# A minibinder against a Phenylobacterium ACT domain

The target is an ACT domain-containing protein from Phenylobacterium, and this sequence may be just one domain of it.

Target: MAESAPSPRRTFLLETAPEADALLRVLAPFAALGARILALEAREAQGRTSIRIEAEGVGGEAGDHLAERLRRLPFVMQVGVVWRLEAAT

Starting binder: MTLTGKLILKKKLTKKQELKIYKQMDEVFEDLFEIFEENIEDTDDEEELFKSLKKAFKSALKAVLKSNGIPFNPSDYEFDISLN

Structure prediction before any mutation:
Amino acid sequence: MAESAPSPRRTFLLETAPEADALLRVLAPFAALGARILALEAREAQGRTSIRIEAEGVGGEAGDHLAERLRRLPFVMQVGVVWRLEAAT
Amino acid sequence: MTLTGKLILKKKLTKKQELKIYKQMDEVFEDLFEIFEENIEDTDDEEELFKSLKKAFKSALKAVLKSNGIPFNPSDYEFDISLN
């Protein structure tokens, strides 16, 4: 199957309870979908862990489904989605 | 130039509701990007175009929520459109 468009980027912004394995458990659904992780940041403050994951290959419906799966993880308190599209100047 | 849209659902909704909202807002963002791309080089006021896109994004979110029977309480959502 030939690729018909550039792989869109999607960024997921998570707030989680402090779990020892939070990052690993969050990454599992990305690996299951074959998403390519472009950037990963995690910061802990005030009893929460904030995780930002920028991924490629998770556009459209796959990305929407992924956001929902992440939201259902028991330690995940919030899931945000960031869409980015680059235009010609 | 990069158009960035953000949506955070702070309120826990049903699986079906969340999927529909993210899907519909993905489509909204693509529509807004097309408008931005078509108008950015021809506009004399990039800031005004951008402010109109931000307003449209908020209005679309409110419409999507209403169509799904979900009240729009501003504290339940974080949303924005930005230029890079």
């Amino acid at each position: 199957m030939a690729e018909s468009a550039p792989s869109p980027r999607r960024t997921f912004l998570l707030e989680t309870a402090p779990e020892a394995d939070a990052l690993l458990r969050v990454l599992a659904p990305f690996a299951a979908l074959g998403a390519r992780i472009l950037a990963l940041e995690a910061r802990e403050a005030q009893g929460r862990t904030s995780i930002r994951i920028e991924a490629e290959g998770v556009g459209g419906e796959a990305g929407d489904h992924l956001a929902e799966r992440l939201r259902r993880l028991p330690f995940v308190m919030q899931v945000g989605v960031v869409w980015r599209l680059e235009a010609a100047t | 130039m990069t158009l960035t849209g953000k949506l955070i659902l702070k309120k826990k909704l049903t699986k079906k509701q969340e999927l529909k909202i993210y899907k519909q807002m993905d489509e909204v963002f693509e529509d807004l990007f097309e408008i931005f791309e078509e108008n950015i080089e021809d506009t004399d006021d990039e800031e005004e175009l951008f402010k109109s896109l931000k307003k449209a994004f908020k209005s679309a979110l409110k419409a999507v929520l209403k169509s799904n029977g979900i009240p729009f309480n501003p504290s339940d959502y974080e949303f924005d459109i930005s230029l890079n």

The site comprises a target helix carrying D64, E68, R71 and R72, and the neighbouring strand from M77 to E86, with its trailing loop. The binder's first strand pairs with that strand, and its helix 1 lies alongside. All structures and binding effects here are model predictions, not experimental findings.

Each mutant is compared with the template, the best design so far. Mutations are always in the binder.

## The helix face and the paired strand

The first mutant combines M25F and F33W. M25 rests against target W83, and F33 against target L85, E86 and A87. The pair is predicted to be severely damaging, and no reliable binding mode emerges. Both side chains grow, so crowding is plausible, though either could be responsible.

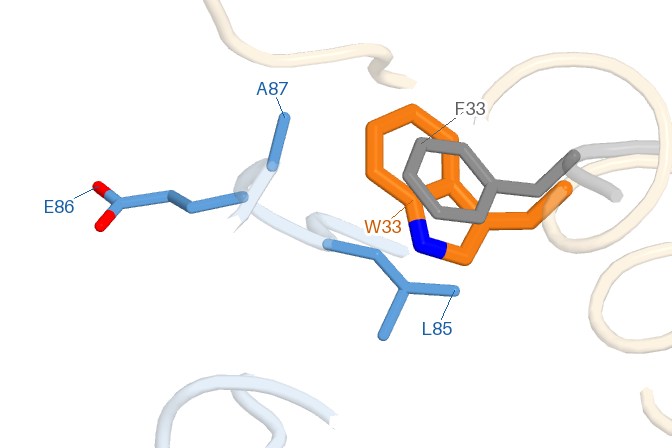
F33W beside target L85, E86 and A87, with the old side chain gray, the new one orange and target residues blue. These views use one predicted model apiece and draw its polar contacts as dashes; the text follows the consensus of the predictions, so the two can differ.

Next come I8A, where the isoleucine lies across target Q78 and G80, and F57N, where the helix 2 phenylalanine grazes target W83. Heavy damage is predicted, with no dependable placement of the binder. Removing hydrophobic bulk could weaken the interface, the binder's fold, or both.

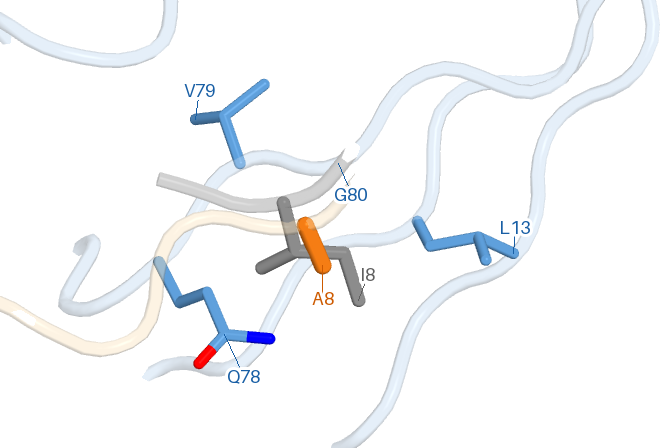
I8A with target L13, Q78, V79 and G80.

M1N alters a residue whose backbone hydrogen-bonds to target A87, while K23N replaces a lysine only just reaching target E61 and D64. This too is predicted to be very damaging, leaving the complex uncertain. Those contacts do little to explain such a loss.

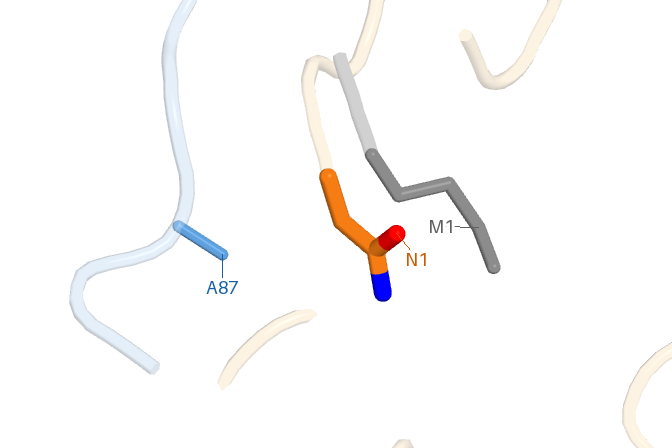
M1N next to target A87.

## The middle of helix 1

Y22F removes the hydroxyl from a tyrosine that contacts target D64, A67 and V81 and hydrogen-bonds to the V79 backbone. The mutation is predicted to be tolerated, but with no gain the template stays. The phenylalanine lies against target V79, G80, V81 and W83, suggesting that the ring matters more than the hydrogen bond.

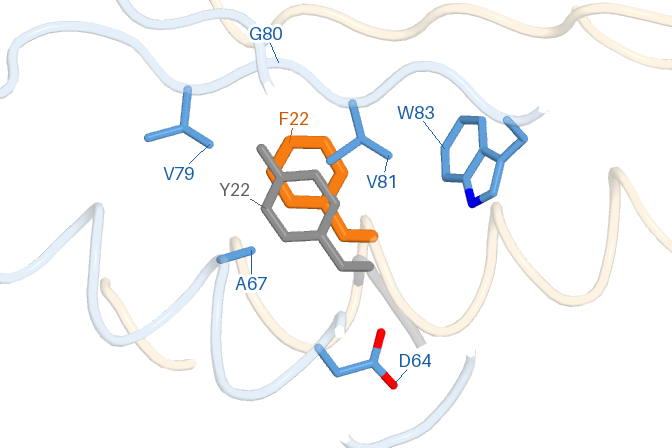
Y22F among target D64, A67, V79, G80, V81 and W83.

D26Y replaces an aspartate that touches and hydrogen-bonds to target W83 and forms a salt bridge with target R10, while sitting near the like-charged D64. The change is predicted to be advantageous and enters the template. Y26 keeps only the contact with W83, and binder E18 now touches target E68. Relieving repulsion from D64 and offering W83 a larger surface probably outweigh the lost polar bonds.

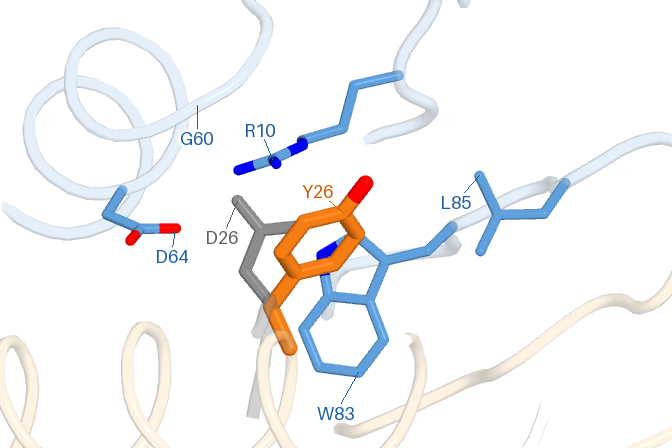
D26Y with target R10, D64, W83 and L85.

## Along the strand and the helix edges

K6R and K10N change lysines lying against target L13 and V82, and target Q78, respectively. Together they are predicted to be strongly damaging, and the binder finds no trustworthy position. Either the broader arginine tip or the shorter, uncharged asparagine could be at fault.

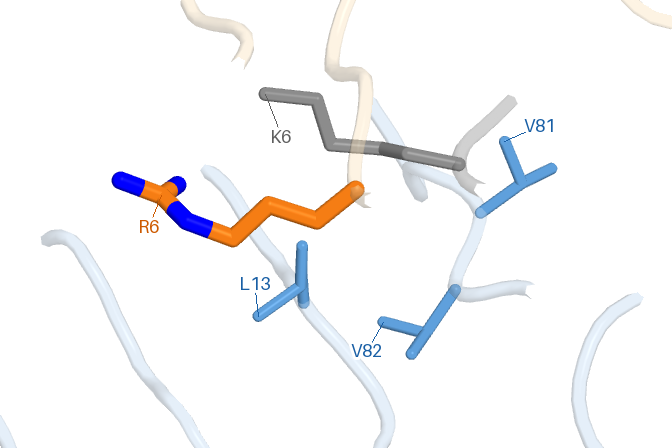
K6R near target L13, V81 and V82.

K10N, at the Q78 contact, now appears with K23R, where the template's lysine forms a salt bridge to target E61. Again the prediction is severely damaging. N10 hydrogen-bonds to Q78, but R23 loses the bridge and only skims target D64, and binder E18 leaves target E68. Suspicion falls on K10N, common to both mutants, though it is never tested alone.

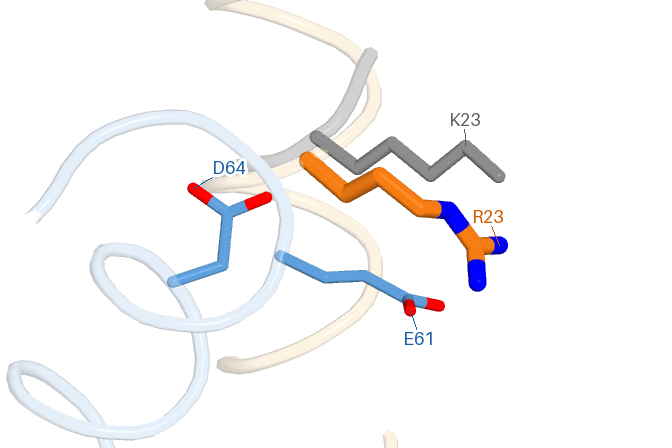
K23R with target E61 and D64.

F29M replaces a ring resting on target W83 and L85. It comes with E37K, whose glutamate touches target A87 and hydrogen-bonds to the A88 backbone. The combination is predicted to be highly damaging, with no credible docking. Losing the flat ring may loosen the hydrophobic patch, and lysine cannot accept a hydrogen bond as glutamate can.

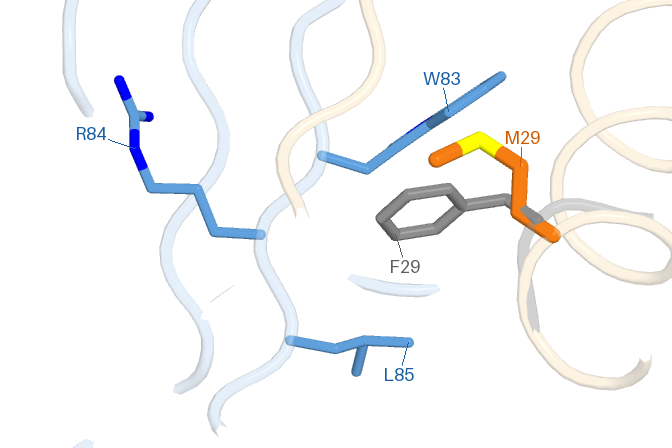
F29M, overlaid on the template's pose, with target W83, R84 and L85.

L9V, Y26Q and E30D arrive together. L9 pairs through its backbone with target V79, Y26 leans on target W83, and E30 brushes target L85. The predicted effect is badly damaging, and the binding mode is unresolved. All three side chains shrink, which may thin the packing, but their effects cannot be separated.

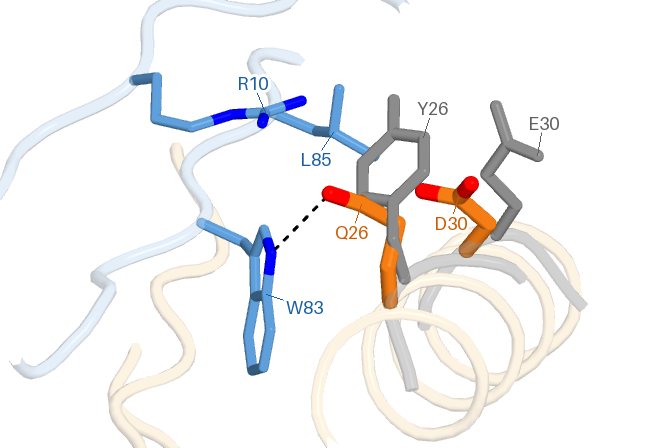
Y26Q and E30D with target R10, W83 and L85.

L9M revisits the V79 pairing, alongside K15R at a contact with target E68 and F33I over target L85, E86 and A87. This mutant is predicted to be very damaging. M9 retains the pairing and adds a backbone hydrogen bond to target R71, while R15 forms a salt bridge with E68 but approaches the like-charged R72. I33 reaches only L85, and binder I8 loses target Q78. The new polar bonds apparently cannot offset lost packing and added repulsion.

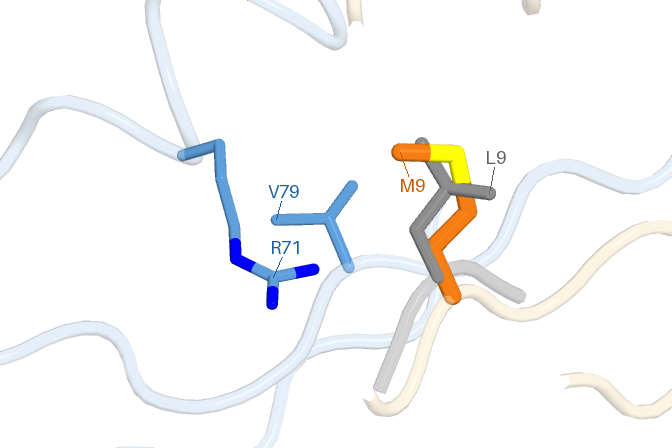
L9M with target R71 and V79.

## The N-terminus and the loop into helix 1

M1S changes the residue backbone-bonded to target A87. Its companion E18T replaces a glutamate that forms a salt bridge with target R72 but presses against the like-charged E68. The pair is predicted to be advantageous, and both are carried forward. S1 keeps the backbone bond, and T18 still touches E68, without the bridge. Removing repulsion is a reasonable explanation, although serine may contribute.

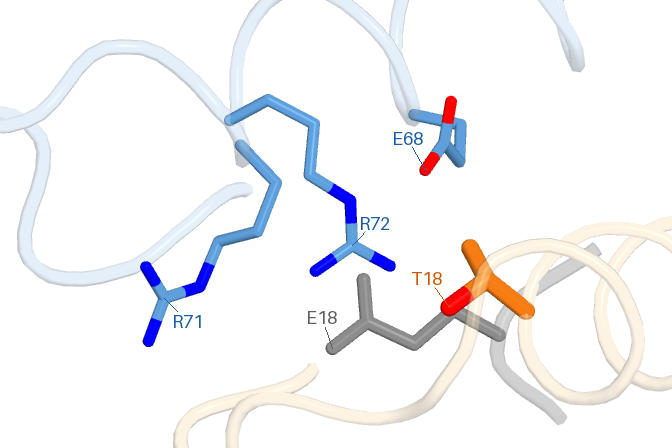
E18T with target E68, R71 and R72.

L13M alters the binder loop residue whose backbone hydrogen-bonds to target R72. On its own it is predicted to be severely damaging. M13 loses that bond and scarcely meets target R71. Binder K11 and T18 gain hydrogen bonds to R71, but binder K12 stops touching it and L9 loses its pairing with target V79. The branched leucine probably holds the loop in a shape that supports the strand.

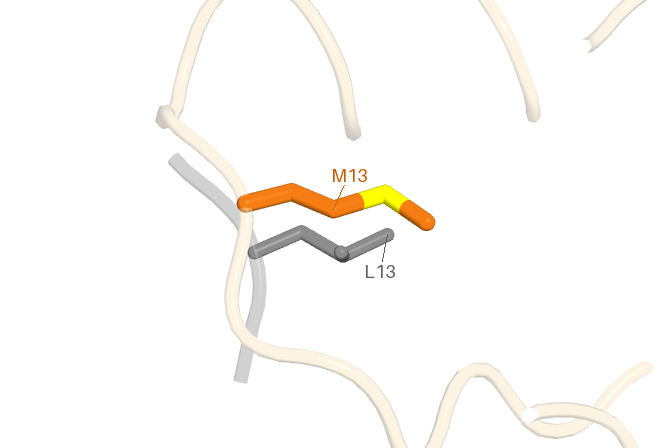
L13M, with no target residue close enough to be drawn.

## Across the helix and strand contacts

Y22H, K23F and E37K affect, respectively, the ring against target D64, A67 and V81, a faint contact with D64, and the hydrogen bond to target A88. Great damage is predicted, with no convincing complex. Histidine may be too polar for this site, but E37K also appeared in an earlier damaging mutant, so the cause remains open.

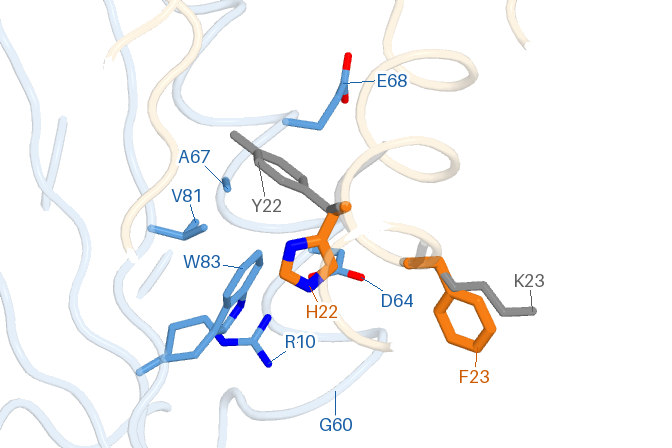
Y22H and K23F, overlaid on the template's pose, with target D64, A67, V81 and W83.

T2S trims a methyl group from a threonine touching target R84. It is predicted to be tolerated and is not adopted. Serine keeps that contact, hydrogen-bonds to R84 and reaches target E86, so the methyl seems dispensable here.

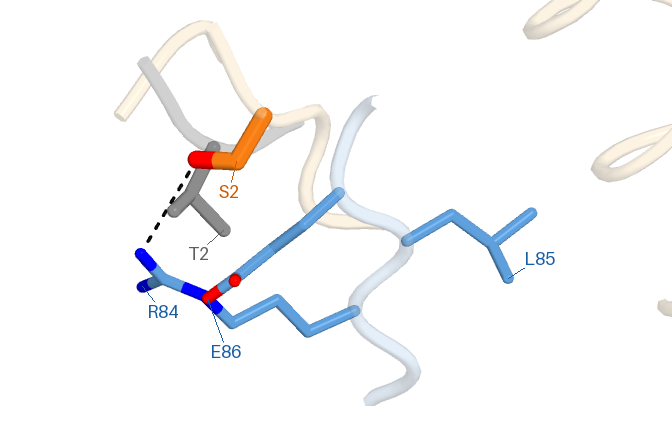
T2S with target R84, L85 and E86.

In the mutant carrying L3M, K11R and Y26R, the old residues pair with the target L85 backbone, graze target R71 and rest on target W83, respectively. The set is predicted to be tolerated, leaving the template unchanged. M3 keeps the pairing, and R11 has no lasting target contact. R26 lies against W83 and forms a salt bridge with target D64, but nears the positive R10, while binder M25 and F57 lose W83. Gains and losses may cancel, and position 26 appears not to require a ring.

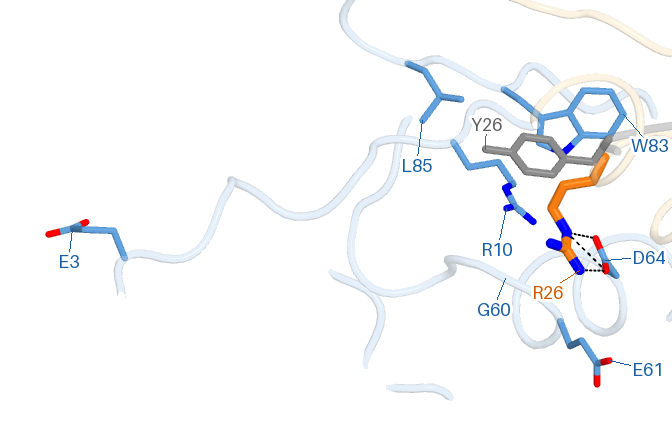
Y26R with target R10, G60, D64 and W83.

G5A, E30L and A56E follow. G5 pairs with the target W83 backbone, E30 hardly reaches target L85, and A56 in helix 2 makes no persistent target contact. The prediction is advantageous, and all three join the template. A5 preserves the pairing, L30 settles against L85 and E56 stays off the target, while binder F57 loses W83. Leucine may extend the hydrophobic patch and alanine may stiffen the strand, but neither is isolated.

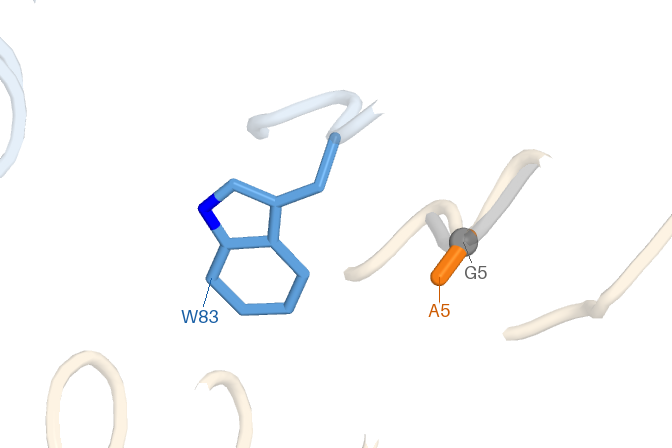
G5A beside target W83.

T2S and Y22F are now combined, at the contacts with target R84 and with target D64, A67 and V81. Although each was tolerated on an earlier template, together they are predicted to be damaging. S2 touches R84 and E86 without a hydrogen bond, and F22 adds target W83. Elsewhere, binder T4 loses R84 and binder L13 loses its bond to target R72, suggesting a shift along the interface.

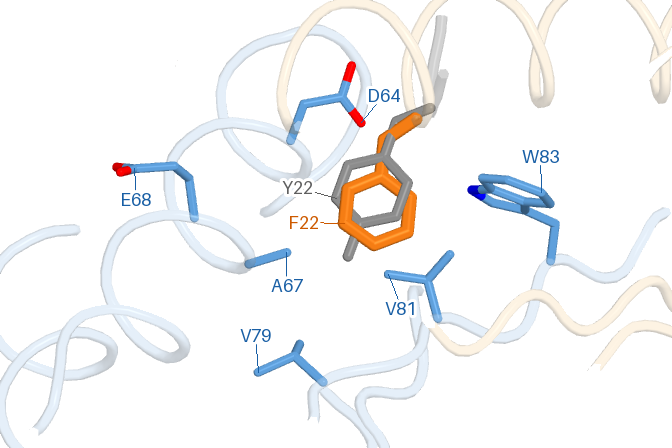
Y22F with target D64, A67, V81 and W83.

Y22F, at that same ring site, is also tried with T14S and L19I. T14 glances off target R72, and L19 lies against target D64, H65 and E68. These mutations are predicted to be tolerated and are not kept. I19 preserves the leucine's contacts, S14 has no stable target partner, and F22 trades D64 for W83, while binder L30 loses target L85. Similar side chains seem to fill much the same space.

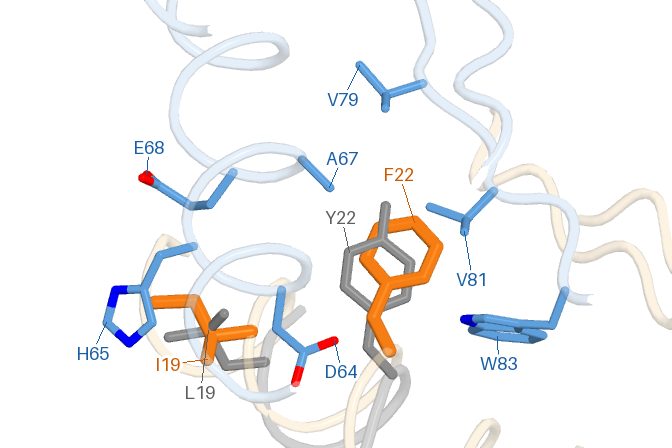
Y22F and L19I with target D64, H65, A67, E68, V81 and W83.

## The complex as a whole

The best design carries M1S, G5A, E18T, D26Y, E30L and A56E. It is predicted to be far better than the start, with a confidently modelled interface.

Final binder: STLTAKLILKKKLTKKQTLKIYKQMYEVFLDLFEIFEENIEDTDDEEELFKSLKKEFKSALKAVLKSNGIPFNPSDYEFDISLN

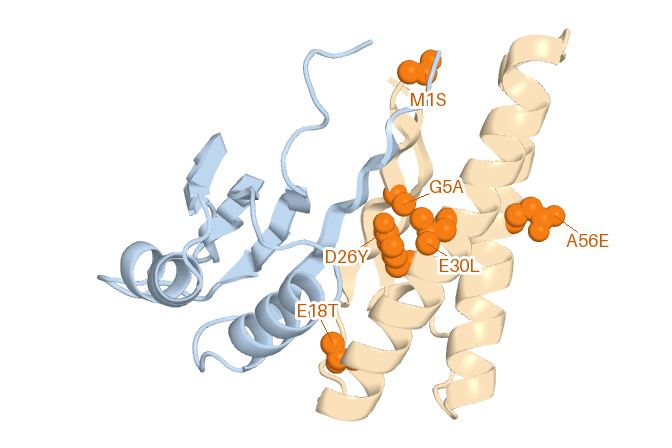
The final complex, with the target pale blue, the binder pale orange and side chains that differ from the start as orange spheres.

## What this target wants

The predictions favor backbone pairing from binder positions 1, 3, 5, 7 and 9 to target A87, L85, W83, V81 and V79, with leucine at 13 supporting the adjoining loop.

On helix 1, they favor leucine or isoleucine at 19, tyrosine at 22 (phenylalanine is sometimes tolerated), and a hydrophobic surface of M25, F29, L30 and F33 over target W83 and L85. Position 26 suits tyrosine or arginine, long enough to lie against W83, and position 18 suits a small, neutral threonine.

The predictions argue against acidic side chains near target D64 and E68, even ones that make salt bridges, and against methionine at binder position 13. Binder I8, K10, F29, F33 and E37 are best retained, though that evidence comes only from combined mutations. Individually tolerated mutations should not be assumed to combine harmlessly.